Side-chain substitutions in a minibinder for a phosphopantetheine binding protein

The target is a phosphopantetheine binding protein from Streptomycetaceae.

Target sequence: MEATQEETVLAIVRDVLGRPELSPDDDLFDHGGTSLSFVRVLARINQDLGVRVSATALGGVATPRNLAACAAAAAVPAVTAAES

Starting minibinder sequence: SFLEAMLPYLSPRGRLYVETFLQHKDAIEEMLERRVGKRRAKKMMKQLPKDMKKEAERLHREDN

All structures here are computed, so every effect on binding is a prediction and not a measurement.

Step 1. Would you expect Glu30Asp + Asp51Pro to loosen this binder's hold on the target?

Result: No, the predicted hold is about the same. Glu30, on the binder's second helix, only grazes target Thr56, and the shorter aspartate has no lasting contact. Position 51, on the third helix, brushes target Leu36 as either aspartate or proline. Binder Leu16 gains a contact with target Asn46, but neither substituted position seems to contribute much. The starting design remains the baseline.

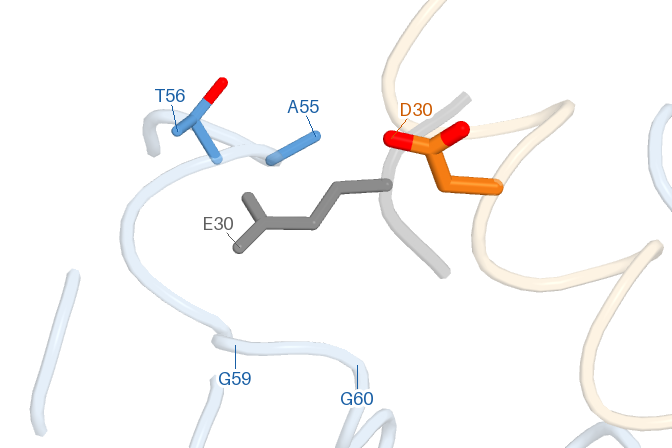
Glu30Asp near target Thr56 and Gly59, with the old side chain in gray, the new one in orange and target residues in blue. Dashes in these pictures mark polar contacts in a single prediction; the text goes by what most predictions agree on, which may be fewer bonds.

Step 2. Is Ala27Leu + Arg34Gln likely to be harmful to binding?

Result: No, it is predicted to be neutral. Binder Ala27 touches only target Ala55, while leucine also reaches the hydrophobic Phe38, Leu42, Val53 and Leu58. Binder Gln34 stays against target Gly60 but loses the arginine's hydrogen bond to the Gly59 backbone. A gain may offset a loss, or neither may matter much. The baseline stands.

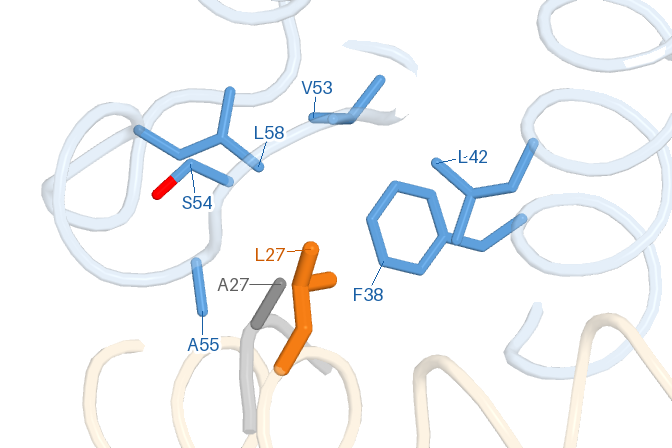
Ala27Leu with target Phe38, Leu42, Val53, Ala55 and Leu58.

Step 3. Should the Gln23Glu + Ala27Leu variant bind worse than the baseline?

Result: No, it is expected to bind about as well. Binder Leu27 reaches the same hydrophobic patch, and Glu23 adds a salt bridge to target Arg52, which the glutamine simply rests against. Both changes look favorable, so the contacts do not explain the flat outcome. Neither is kept at this step.

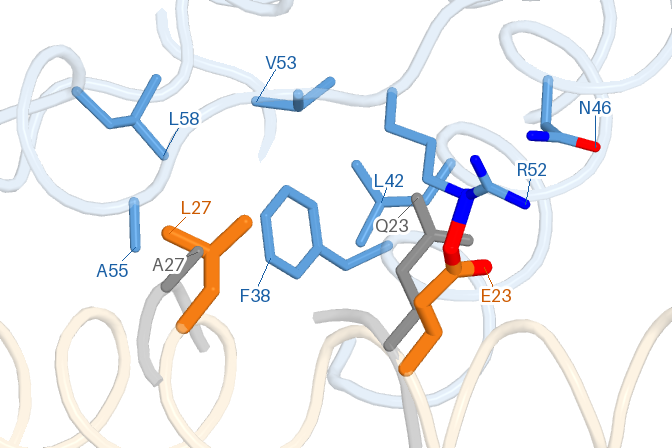
Ala27Leu and Gln23Glu with target Phe38, Leu42, Arg52 and Ala55.

Step 4. If only variants that improve binding are worth keeping, does Arg34Thr qualify?

Result: It doesn't; computed binding is flat. Threonine still touches target Gly60 but gives up the contact and backbone hydrogen bond with Gly59. Since this substitution comes alone, it suggests that the arginine's bond to this loop is worth little.

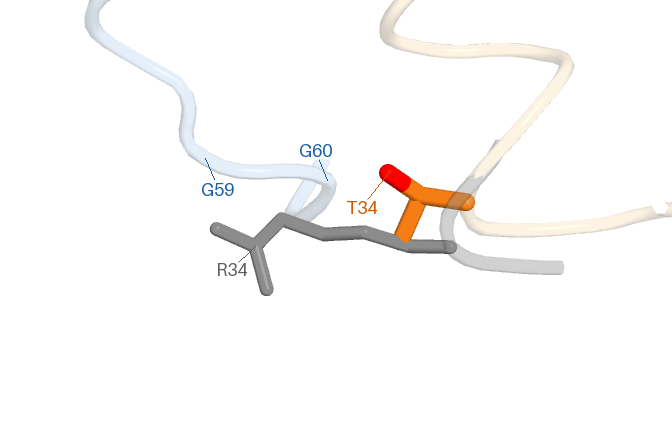
Arg34Thr beside target Gly59 and Gly60.

Step 5. Which direction does affinity move with Glu30Asp + Arg34Met?

Result: Nowhere; predicted affinity stays put. Binder Asp30 again loses the faint contact with target Thr56. Binder Met34 lies along target Gly59 and Gly60 without the hydrogen bond. With glutamine, threonine and methionine all tolerated, position 34 looks permissive. The baseline is unchanged.

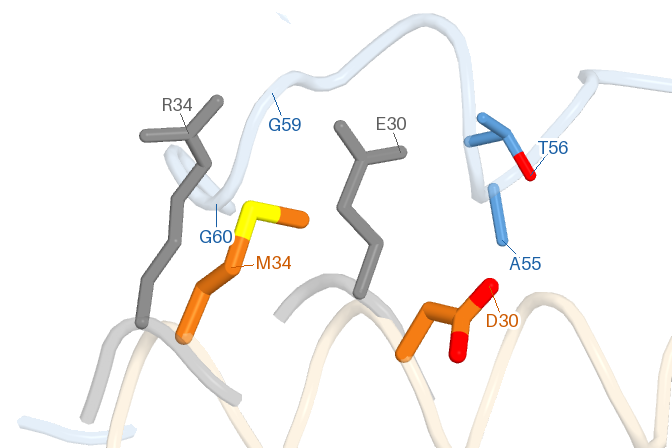
Arg34Met and Glu30Asp with target Thr56, Gly59 and Gly60.

Step 6. Would you expect His24Asn to loosen the binder's hold?

Result: No, it tightens the modelled hold. His24, on the binder's second helix, touches target Leu42 and Arg52 and hydrogen bonds to the Val53 backbone. Asparagine keeps the Leu42 contact but settles against Ala55 and bonds to that residue's backbone instead. The smaller amide may fit this stretch of backbone better than a ring does. Elsewhere, binder Leu16 picks up target Asn46, and binder Arg34 no longer rests on target Gly59. His24Asn enters the baseline.

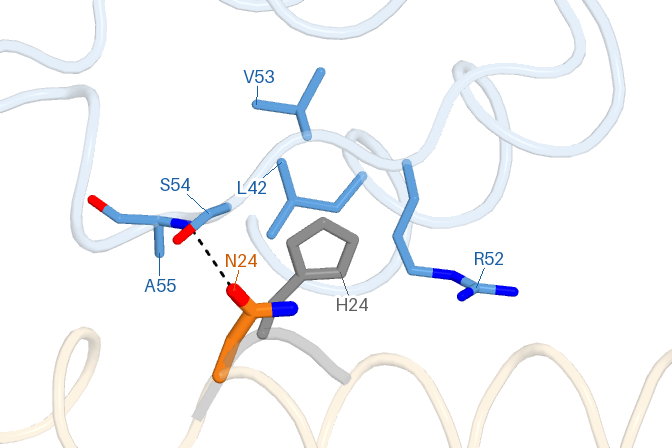
His24Asn with target Leu42, Arg52, Val53 and Ala55.

Step 7. Is Ala27Gly + Leu48Arg likely to harm binding?

Result: No, the computed effect is neutral. Glycine at binder position 27 weakens the contacts with target Ala55 and Thr56. On the third helix, Arg48 keeps the leucine's contact with target Leu36 and replaces packing against Ser35 with a hydrogen bond. Binder Met31 also reaches target Leu58. These small trades may balance out, and the pair is not kept.

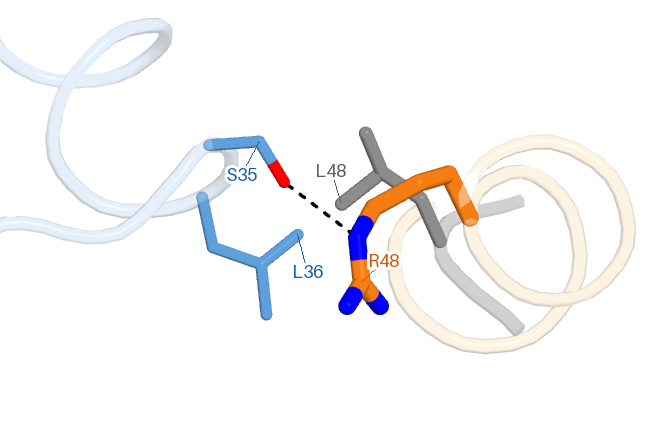
Leu48Arg beside target Ser35 and Leu36.

Step 8. Should Thr20Met + Leu48Asn bind worse than the baseline?

Result: No, predicted binding is about the same. Binder Met20 keeps the threonine's contacts with target Leu42 and Ala43, leaves Val39 and extends to Asn46 and Arg52. Binder Asn48 hydrogen bonds to target Ser35 but lets go of Leu36, while binder Asn24 loses target Leu42. Contacts are redistributed without evident benefit, so the baseline stays.

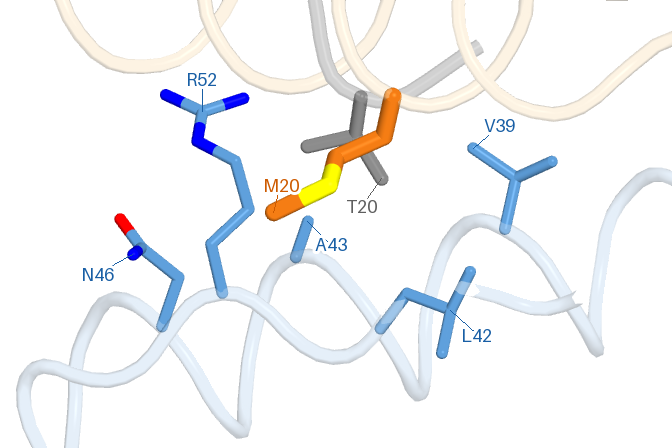
Thr20Met with target Val39, Leu42, Ala43, Asn46 and Arg52.

Step 9. Does Met31Val qualify as a variant that improves binding?

Result: It doesn't; modelled binding is flat. Valine meets the same target residues as methionine, Phe29, Phe38 and Gly60, so a smaller hydrophobic side chain appears sufficient. Hydrogen bonds form from binder Thr20 to target Asn46 and from binder Gln23 to the backbone of target Arg52 and Val53, while binder Leu16, Thr20 and Asn24 each lose some packing. The baseline keeps Met31.

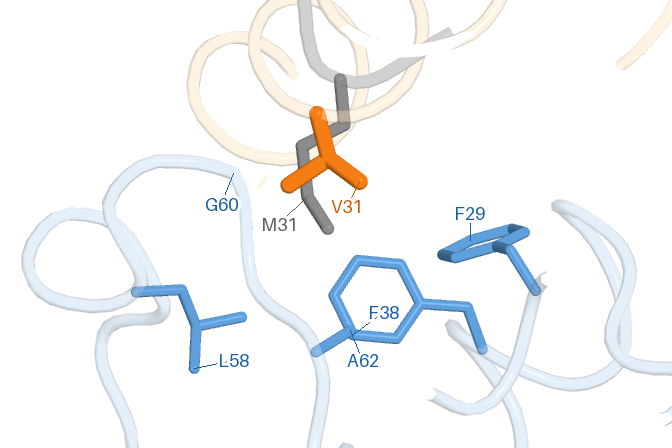
Met31Val with target Phe29, Phe38 and Gly60.

Step 10. Which direction does affinity move with Gln23Gly + Glu55Gln?

Result: Downward, in the prediction. Binder Gly23 loses the contact with target Arg52, and Gln55, on the binder's third helix, loses the glutamate's salt bridge to target Arg40. Either loss could be responsible, and glycine may also destabilize its helix, but the pair cannot separate these effects. Neither substitution is carried forward.

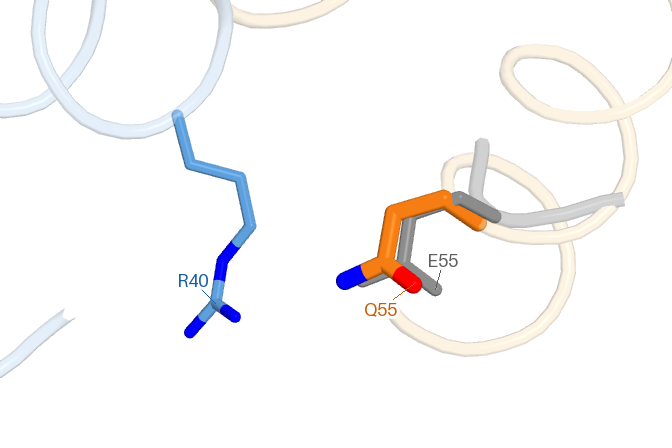
Glu55Gln beside target Arg40.

Step 11. Would you expect Leu16Glu + Ile28Val to loosen the hold on the target?

Result: No, the computed hold is essentially unchanged. Binder Glu16 still touches target Ala43 and Gln47 and now hydrogen bonds to Asn46, as does binder Thr20. Binder Val28 preserves the isoleucine's contact with target Phe38, and binder Met31 and Arg34 gain target Leu58 and Gly60, respectively. The partly polar surroundings of position 16 seem to accept either kind of side chain. The baseline stands.

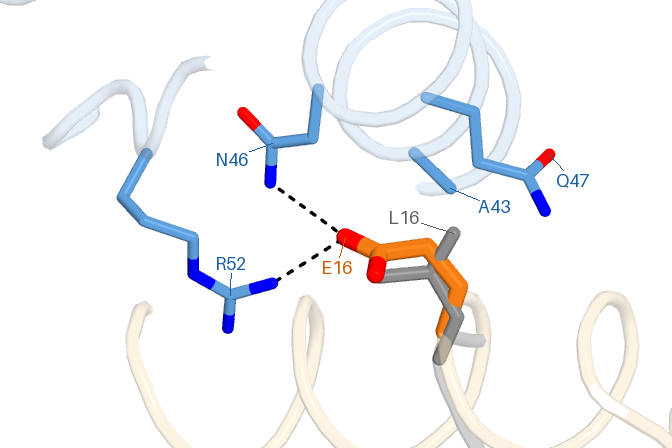
Leu16Glu with target Ala43, Asn46 and Gln47.

Step 12. Is Met52Trp likely to be harmful to binding?

Result: Yes, it is predicted to be harmful. Met52, on the binder's third helix, lies against target Leu36 and Val39, and tryptophan touches the same residues, so the contacts alone do not explain the drop. One possibility is that the large, rigid ring fits poorly where a flexible chain can adapt. Tryptophan is not kept.

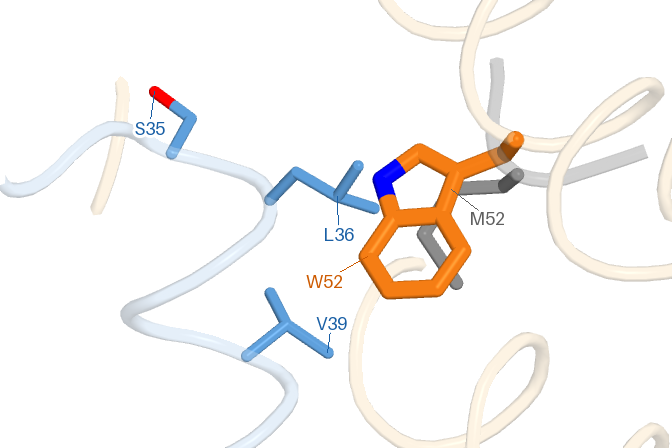
Met52Trp with target Ser35, Leu36 and Val39.

Step 13. Should the Tyr17Val + Gln23Glu variant bind worse than the baseline?

Result: No, it is predicted to bind far better. Tyr17, on the binder's second helix, leans on target Val39 and Arg40, whereas the smaller valine touches Ala43. Binder Glu23 turns a plain contact with target Arg52 into a salt bridge. Binder Glu55 also gains packing against target Leu36 and Arg40, binder Arg13 reaches target Gln47, and binder Asn24 loses target Leu42.

Removing the tyrosine ring may let the helices sit more snugly. The same salt bridge brings no net gain in step 3, but the surrounding sequence differs there, so neither substitution can take sole credit. Both join the baseline.

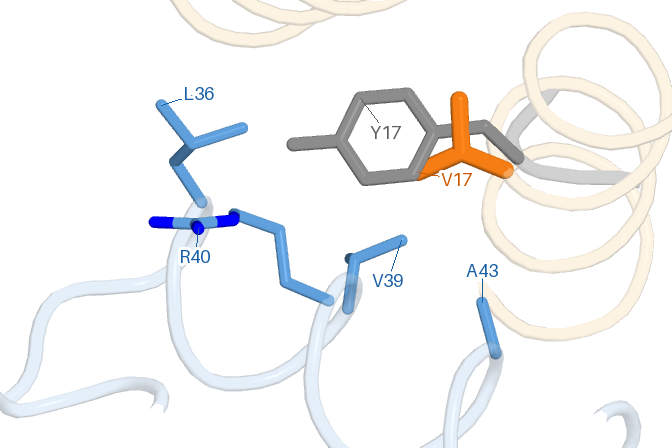
Tyr17Val with target Leu36, Val39, Arg40 and Ala43.

Step 14. With room only for variants that improve binding, does Phe21Tyr + Met52Val qualify?

Result: It qualifies; predicted binding goes up. Binder Tyr21 keeps an aromatic ring against target Val39, while binder Val52 withdraws from Val39 and only skims Leu36. Binder Asp51 now rests on target Leu36, and binder Val17 loses target Ala43. These contacts offer no clear reason for a gain. Less bulk at position 52 would fit the tryptophan result, but the tyrosine could also be responsible. Both are carried forward.

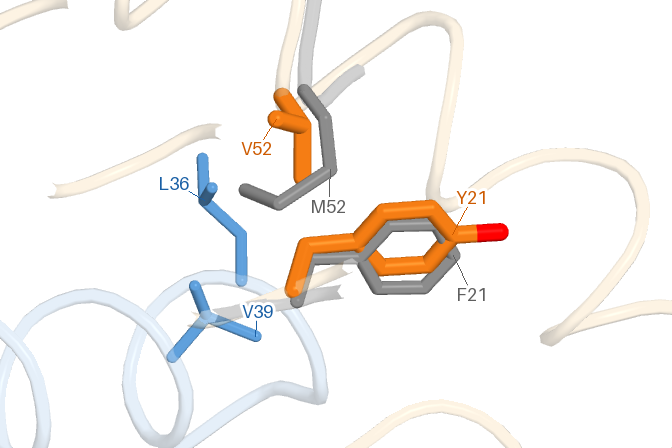
Met52Val and Phe21Tyr with target Leu36 and Val39.

Step 15. Which direction does affinity move with Leu16Thr + Met31Ile?

Result: Nowhere; modelled affinity holds steady. Binder Thr16 meets target Ala43, Asn46 and Gln47, just as leucine does. Binder Ile31 stays against target Phe29 and Phe38 but loses Gly60. Both positions again appear tolerant when their main contacts survive, and the baseline is unchanged.

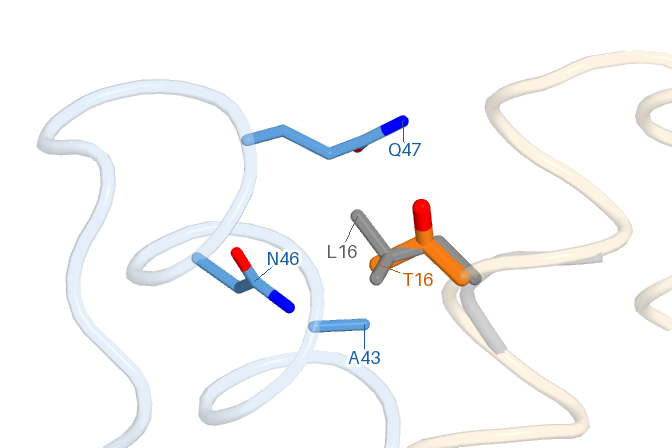
Leu16Thr with target Ala43, Asn46 and Gln47.

Step 16. Would you expect Leu32Met + Arg35Phe to loosen the binder's hold?

Result: Yes, the predicted hold loosens greatly. Arg35, on the binder's second helix, forms salt bridges with target Asp27 and Asp30 and lies against Phe29. Phenylalanine touches Asp27 and Phe29 but has no charge to pair with the acids. Binder Met32 keeps target Phe29 and adds Ser35, binder Asn24 regains target Leu42, and binder Met31 trades target Gly60 for Leu58. The lost salt bridges are the likeliest cause, although Arg35Phe is not tested alone. Neither substitution is kept.

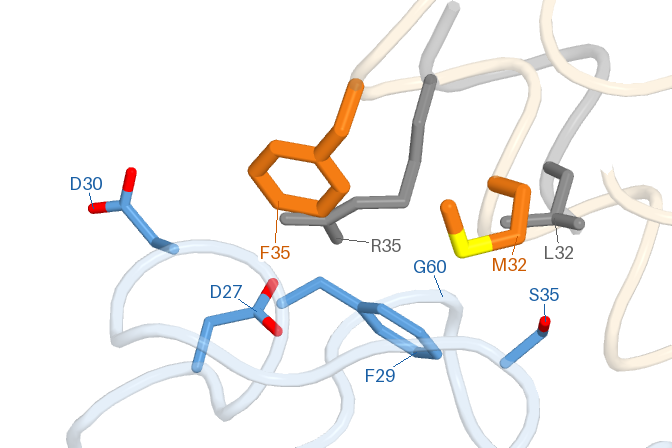
Arg35Phe and Leu32Met with target Asp27, Phe29, Asp30 and Ser35.

The best design of the series comes from step 14 and carries Tyr17Val + Phe21Tyr + Gln23Glu + His24Asn + Met52Val. It is predicted to bind far better than the starting design, and its interface is modelled with confidence.

Final minibinder sequence: SFLEAMLPYLSPRGRLVVETYLENKDAIEEMLERRVGKRRAKKMMKQLPKDVKKEAERLHREDN

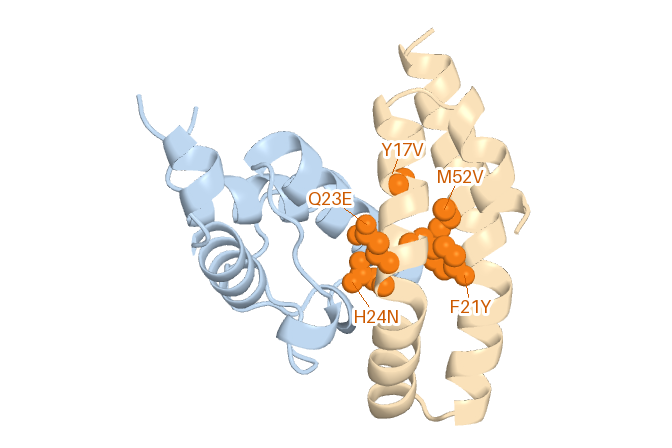
The final complex, with the target in pale blue, the binder in pale orange and the side chains that differ from the start as orange spheres.

So what does this target want from a binder? The predictions favor a hydrophobic center flanked by complementary charges. In the center, binder Thr20, Tyr21, Ile28, Met31 and Leu32 cover target Phe29, Phe38, Val39, Leu42 and Ala43, while binder Leu48 covers target Leu36. Around them, binder Arg35 pairs with target Asp27 and Asp30, binder Glu23 with target Arg52, and binder Glu55 with target Arg40.

At binder position 24, the predictions favor asparagine bonded to the target backbone, the only gain traced to a single substitution. They also favor compact valines at 17 and 52, though each comes with a partner substitution. Positions 16, 27, 30, 34 and 48 tolerate the alternatives tried, and 28 and 31 accept other aliphatic side chains, so extra contacts there need not improve predicted binding. The changes to avoid are tryptophan at 52 and, on the evidence of paired substitutions, glycine at 23 or loss of charge at 35 or 55.